Side-chain swaps in a nanobody against a CwlJ-like protein

Target, a spore germination cell wall hydrolase CwlJ-like protein from Betaproteobacteria (possibly one domain of it): MPPTKQADVLARTIWGEAGGEAEPEAAMRAVACVVLNRVKRQTYWGKTIAEVCRKPYQFSCWNSGSTRLPAMRAADARTPNFTLACQIAQLAVQDQLPDSTQAATHFYAPKLVAPPRWAQGRASCARIGGHLFFNNIP

Starting nanobody: QVQLVESGGGLVQPGGSLRLSCAASGFTFSESGMNWYRQVPGQGLEWVTSILGLGLASYADSVKGRFTVSRDNPKSTVSLQMNSLKPEDTGVYYCMARNYLLGPTRHWGQGTQVTVSS

A model of the two together, with the target as the first chain:
């Protein structure tokens, strides 16, 4: 995937995961940090931003049944918070996004889903927006 | 073969000025954020300033108003103008580049010494 399209994938990913929150900037920045933290690990999650974002079942906004997917694909400069998502993605790819998540690689929204098995018995390292973040998952 | 080469360091009196330069090659310079860090004696590596590919800059609080970062994309160079220098600015200054579109690796220059002393 070309570099310019990878930044677009990141923008759509963080917008799809967090762009609808009451405080979307902090939440979208935190999701971008998780993507970059996974890229830094160079593991089965993927080795590029696009691979990490599109890894099946890792970011639910990309799932074929996602109610966010049509809006994500249609989002442009007039879509609420999408310009902000693009700005955050540009900071992230250029290594200008401070890590607000303490190197987290996992998160979930406790008001929307029960704790996933990987989270049970583990302390979150951050709570940002409606998400709990974890940096201690093998 | 990413290469970063800093220059322009030297000895200067307090209140003086220096202009550092970093020549870059081996990557898509205009699409990469560029950074200056410094190693201050007795302290760890400290972030000084960053500049996005299109020129938007950010600064550590300790240097705001005194330091100005700029870039010349056609020449693949980033510069750091340092004014009103203080003894606490003494250290080795490194430029650093990372572009996550190309991978997670930080690329460092070898550094240039700045000494602020009366």

The site combined helical target residues, including L36, V39, K40 and the stretch Q90 to Q94, with loop residues such as T4, Q42, D95 and Q96. The nanobody met it with all three CDRs. Numbering runs sequentially along each chain and follows no antibody scheme. All structures and binding effects here were computed, and no nanobody was made or measured. Each design was compared with its parent, the best design up to that point.

1. G33Y in CDR1 and P104L in CDR3 together were predicted to weaken binding greatly. In the parent, the backbone of G33 hydrogen-bonded to target Q94, and P104 lay against target K40 and Q42. The variant had no reliable pose. Tyrosine may have crowded a close backbone approach, or leucine may have loosened a loop that proline held, and the pair could not distinguish these.

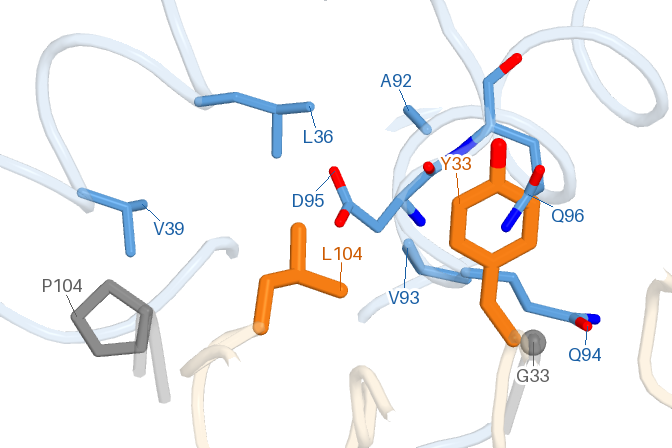
G33Y and P104L laid onto the parent's pose near target V39, V93 and Q94, with old side chains gray, new ones orange and target residues blue. These views use one predicted model apiece and draw its polar contacts as dashes; the text goes by what most predictions agree on, which may be fewer bonds.

2. L52M in CDR2 outperformed the parent in silico. Leucine had rested against target L91, Q94 and Q96, and methionine kept all three while adding Q90. Its longer, unbranched side chain probably reached farther along the helix while staying nonpolar enough for L91. This design became the parent.

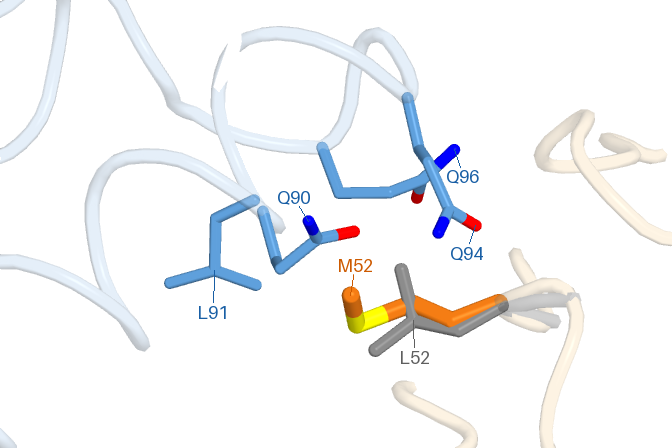
L52M with target Q90, L91, Q94 and Q96.

3. With S50H in CDR2, predicted binding weakened sharply. The small serine had hydrogen-bonded to target Q96, and the histidine variant could not be placed with confidence. Histidine can also form hydrogen bonds, but its ring probably needed more room than this spot offered.

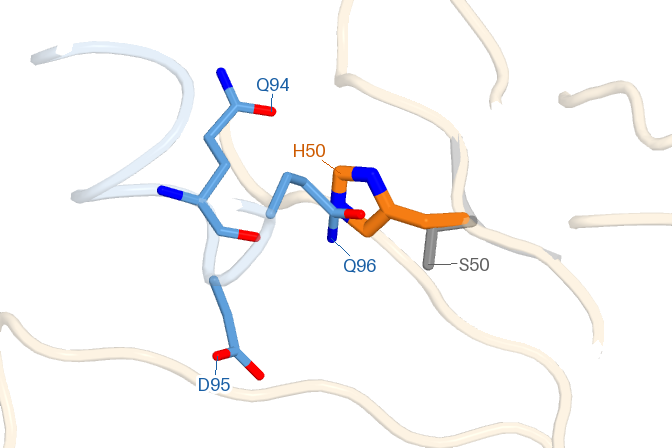
S50H laid onto the parent's pose, beside target Q94, D95 and Q96.

4. P104F underperformed badly in silico. The CDR3 proline had sat against target K40 and Q42, whereas phenylalanine left the binding mode uncertain. The aromatic ring offered more surface, but it may have fitted poorly beside these polar residues, and it gave up proline's restraint on the backbone.

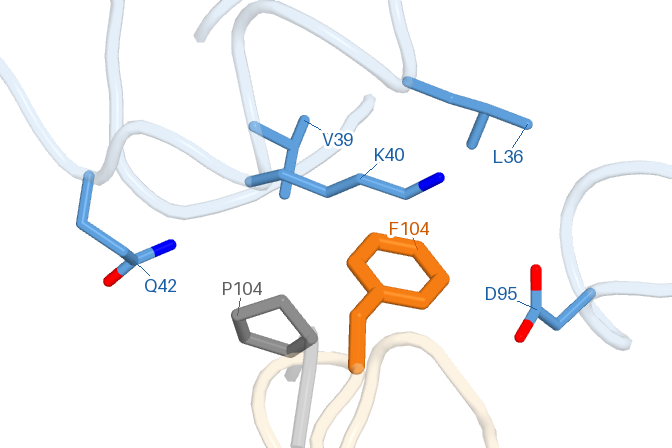
P104F with target V39, K40 and Q42.

5. The pair S58Q in CDR2 and M96N at the base of CDR3 was predicted to weaken binding severely. Nanobody S58 had only grazed target Q96, and nanobody M96 had only grazed target D95. No dependable pose emerged. Such faint contacts did not explain the loss, and neither swap could be singled out.

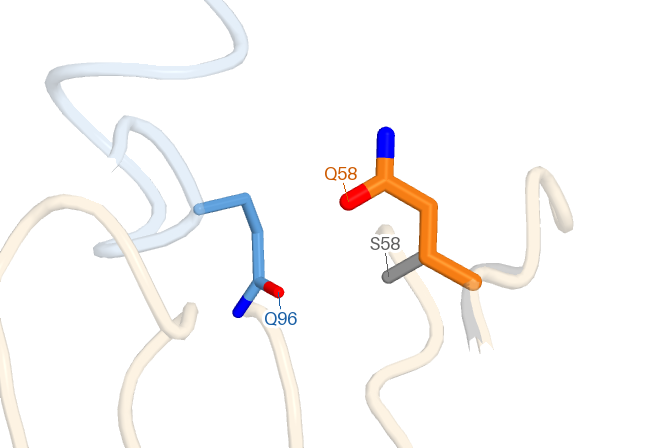
S58Q laid onto the parent's pose, next to target Q96.

6. M52L in CDR2, combined with L102N in CDR3, underperformed the parent in silico. Leucine at 52 still met target L91, Q94 and Q96 but no longer reached Q90, mirroring design 2. Position 102 had no steady contact with either side chain, so its share was unclear. A backbone hydrogen bond from nanobody G33 to target Q94 appeared, but the parent stayed ahead.

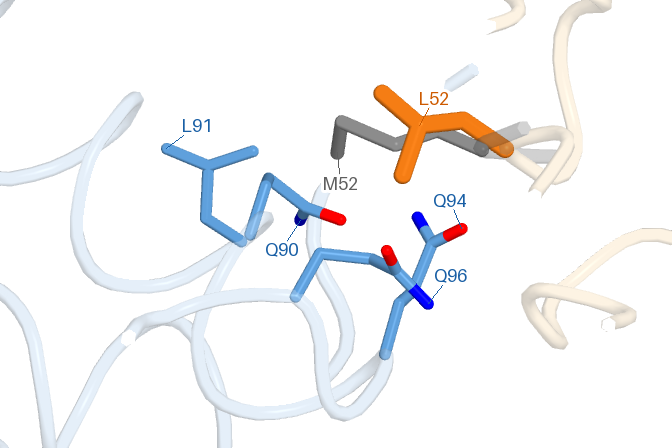
M52L with target Q90, L91, Q94 and Q96.

7. S50T in CDR2 brought a large predicted weakening of binding. Threonine retained a hydroxyl like the one serine had offered target Q96, yet the variant found no convincing pose. Together with the histidine result, this suggested a space so tight that even an added methyl group was unwelcome.

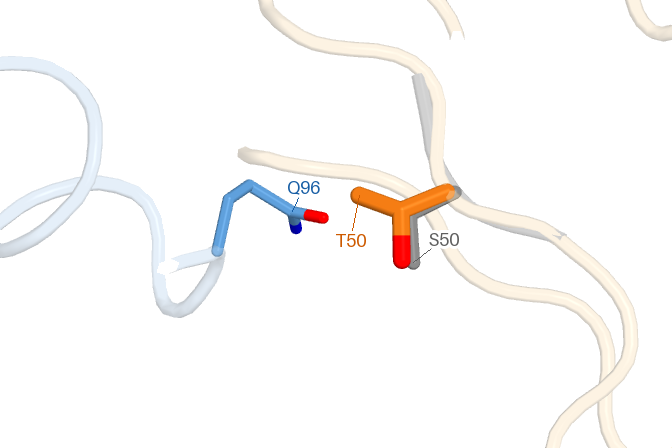
S50T laid onto the parent's pose, beside target Q96.

8. P104I in CDR3 also underperformed by a wide margin in silico. Proline's contacts with target K40 and Q42 gave way to an unresolved binding mode. Leucine, phenylalanine and isoleucine had now all appeared here in poorly scoring designs, the last two as lone swaps. Hydrophobic bulk apparently could not replace proline's compact ring or the loop shape it imposed.

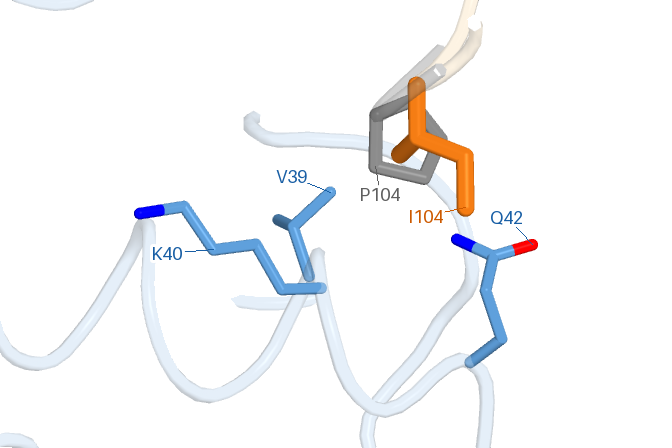
P104I with target V39, K40 and Q42.

9. M52L in CDR2 with L101V in CDR3 was predicted to weaken binding greatly. In the parent, M52 covered target Q90, L91, Q94 and Q96, and L101 touched target P3 and V93. The variant's placement was unreliable. It differed from the well-defined starting design only by L101V, which implicated the valine. That shorter, beta-branched side chain may have fallen short of the nonpolar patch.

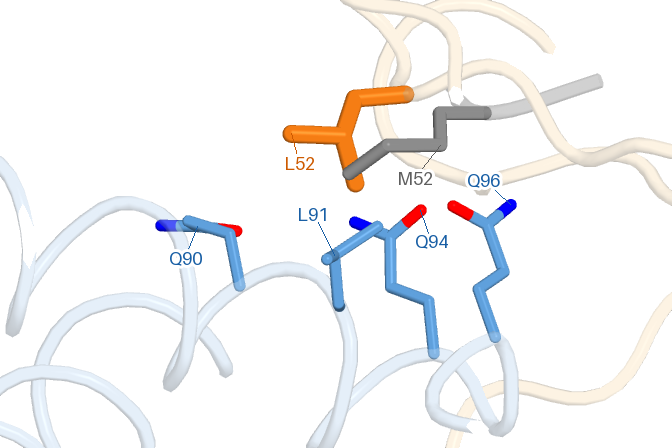
M52L with target Q90, L91, Q94 and Q96.

10. Two CDR1 swaps, S32R and N35S, together underperformed heavily in silico. S32 had brushed target Q94, while N35 had hydrogen-bonded to target Q96. No trustworthy pose remained. Serine might have been too short to keep that bond, or arginine too large for its place, and the two effects were not separated.

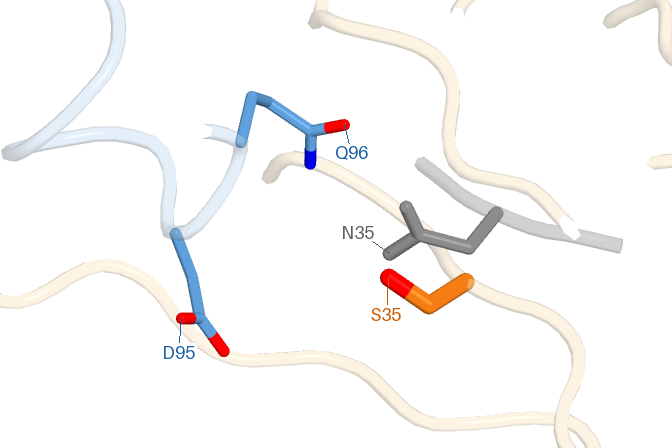
N35S with target D95 and Q96.

11. Predicted binding weakened steeply with S50M in CDR2 plus Y100P in CDR3. Besides the bond from S50 to target Q96, the parent had Y100 nestled against target L36, K40, V93 and D95, with a backbone-to-backbone hydrogen bond to V93. The variant had no settled pose. Methionine lacks serine's hydroxyl, and proline lacks both the aromatic ring and a backbone NH, so either swap could have been responsible.

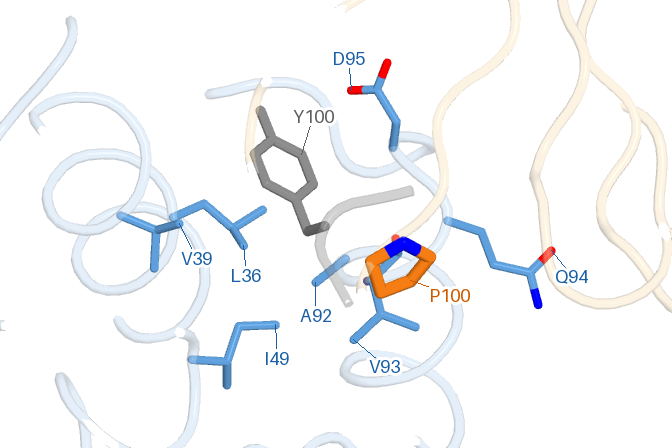
Y100P laid onto the parent's pose, among target L36, V39, I49, V93 and D95.

12. M52H in CDR2 and Y100E in CDR3 gave a design that greatly underperformed in silico. The methionine had lain against target L91 and its neighboring glutamines, and the tyrosine against target L36, K40, V93 and D95. The new complex could not be modelled confidently. Both swaps put more polar groups on partly nonpolar surfaces, and glutamate risked repelling D95, but their separate costs were unknown.

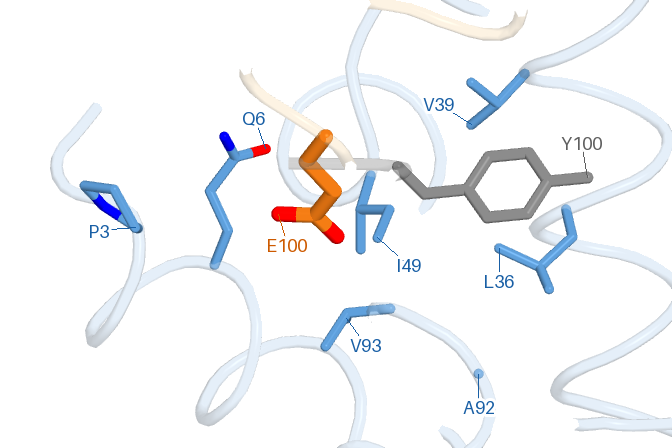
Y100E laid onto the parent's pose, among target L36, V39, I49 and V93.

13. T28D in CDR1 together with R98G in CDR3 was predicted to strengthen binding. Position 28 had no lasting target contact before or after. R98 had formed a salt bridge with target D95 but also sat near the like charge of target K40, whereas glycine only skimmed Q94 and D95. Nanobody Y100 gained contacts with target V39 and I49, and G33 gained a backbone-to-backbone hydrogen bond with Q94, while P104 lost K40. Removing the arginine may have relieved repulsion and let the loop settle closer, although T28D could also have contributed. Both swaps passed into the new parent.

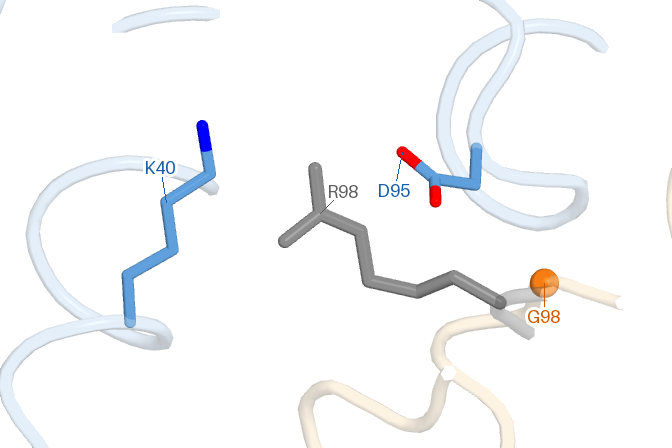
R98G with target K40 and D95.

14. Y100L in CDR3 was predicted to weaken binding drastically. The tyrosine had spanned target L36, V39, K40, I49, V93 and D95, its backbone bonded to V93. With leucine, no credible pose was found. This lone swap suggested that hydrophobicity was not enough and that the site needed the ring's breadth or its hydroxyl, a reading that also fitted the proline and glutamate designs.

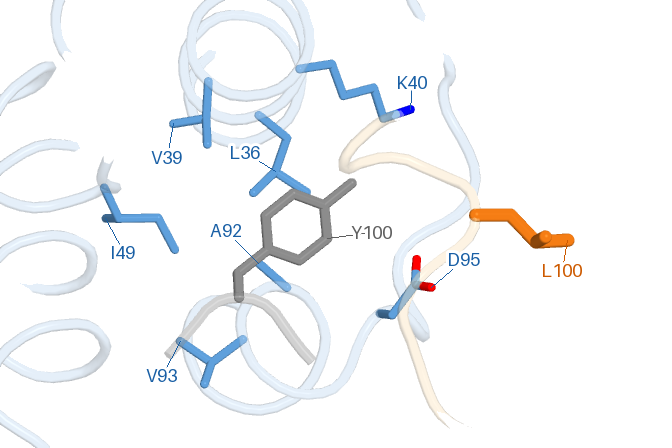
Y100L laid onto the parent's pose, among target L36, V39, K40, I49, V93 and D95.

15. N99S and L102H, both in CDR3, outperformed the parent in silico. Serine at 99 made the same light contact with target V93, Q94 and D95 as asparagine had. L102 had grazed target K47 and T48, and histidine made no steady contact. These contacts did not account for the gain, which could not be assigned to either swap. Both were carried into the new parent.

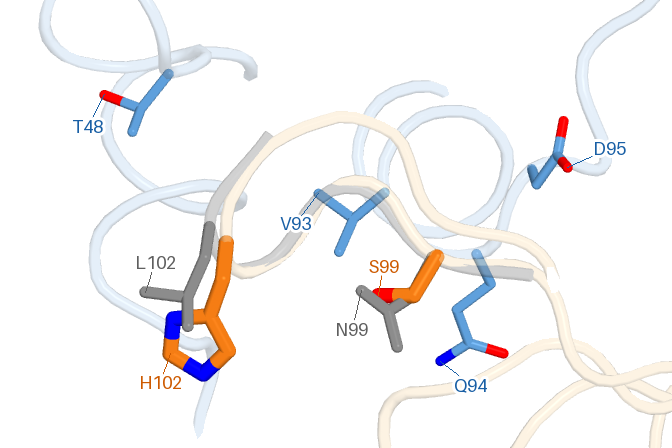
N99S and L102H with target T48, V93, Q94 and D95.

16. L101R in CDR3 fell far short of the parent, with much weaker predicted binding. Leucine had sat against target T4, but arginine made only glancing contact with target T4, Q6 and V93. The backbone hydrogen bond between nanobody G33 and target Q94 was also lost. Taken with the valine design, this suggested that the position suited a nonpolar side chain of leucine's reach and shape.

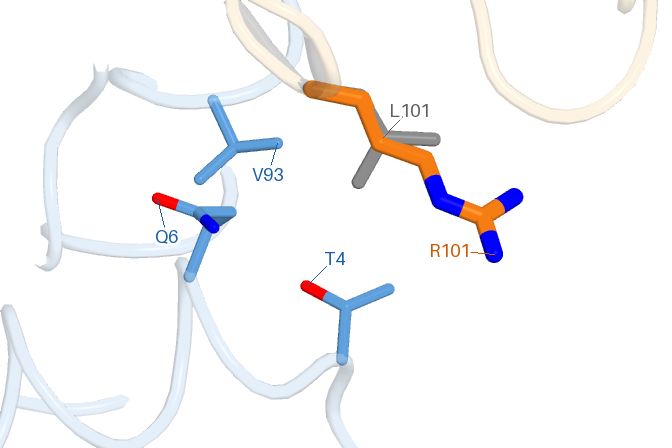
L101R with target T4, Q6 and V93.

17. G33Y alone, in CDR1, underperformed severely in silico. Glycine had bonded backbone to backbone with target Q94, and the tyrosine variant had no well-defined pose. So close an approach probably left no room for a large ring. This swap might therefore have been enough to explain design 1, though that design had a different parent.

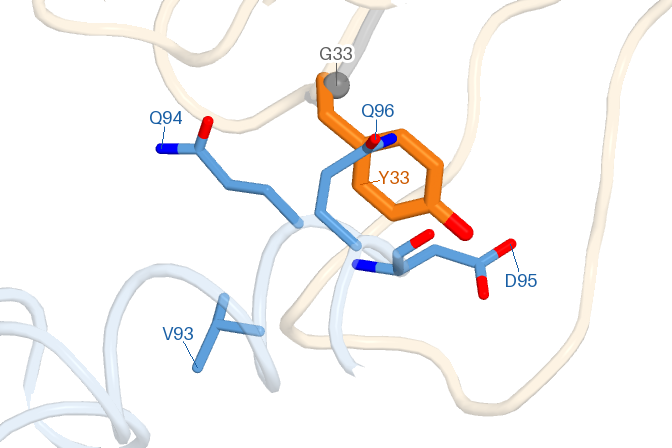
G33Y laid onto the parent's pose, beside target V93, Q94, D95 and Q96.

The best design overall was design 15, which carried T28D, L52M, R98G, N99S and L102H. It greatly outperformed the starting nanobody in silico, and its interface was predicted with confidence.

Final nanobody: QVQLVESGGGLVQPGGSLRLSCAASGFDFSESGMNWYRQVPGQGLEWVTSIMGLGLASYADSVKGRFTVSRDNPKSTVSLQMNSLKPEDTGVYYCMAGSYLHGPTRHWGQGTQVTVSS

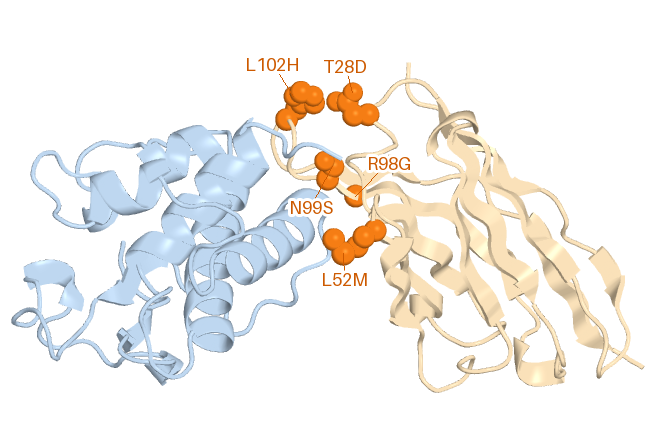
The whole final complex, with the target pale blue, the nanobody pale orange and the side chains that differ from the start as orange spheres.

The predictions favored a binder that held closely to target V93 through Q96. Nanobody G33 and G53 bonded through their backbones to target Q94, N35 and S50 bonded to Q96, and R106 formed a salt bridge with D95. The broadest contact came from nanobody Y100, which covered target L36, V39, K40, I49, V93 and D95 and bonded to the V93 backbone. Around this core, the models favored a long, flexible methionine at 52 against target Q90 and L91, leucine at 101 beside target T4 (which nanobody E31 also touched), and proline at 104 against target V39 and Q42. Glycine at 98, in place of a positive charge near target K40, was favored as part of a pair. The predictions argued against a bulky ring at 33, anything larger than serine at 50, loss of the tyrosine at 100, valine or arginine at 101, and large hydrophobic replacements for the proline at 104.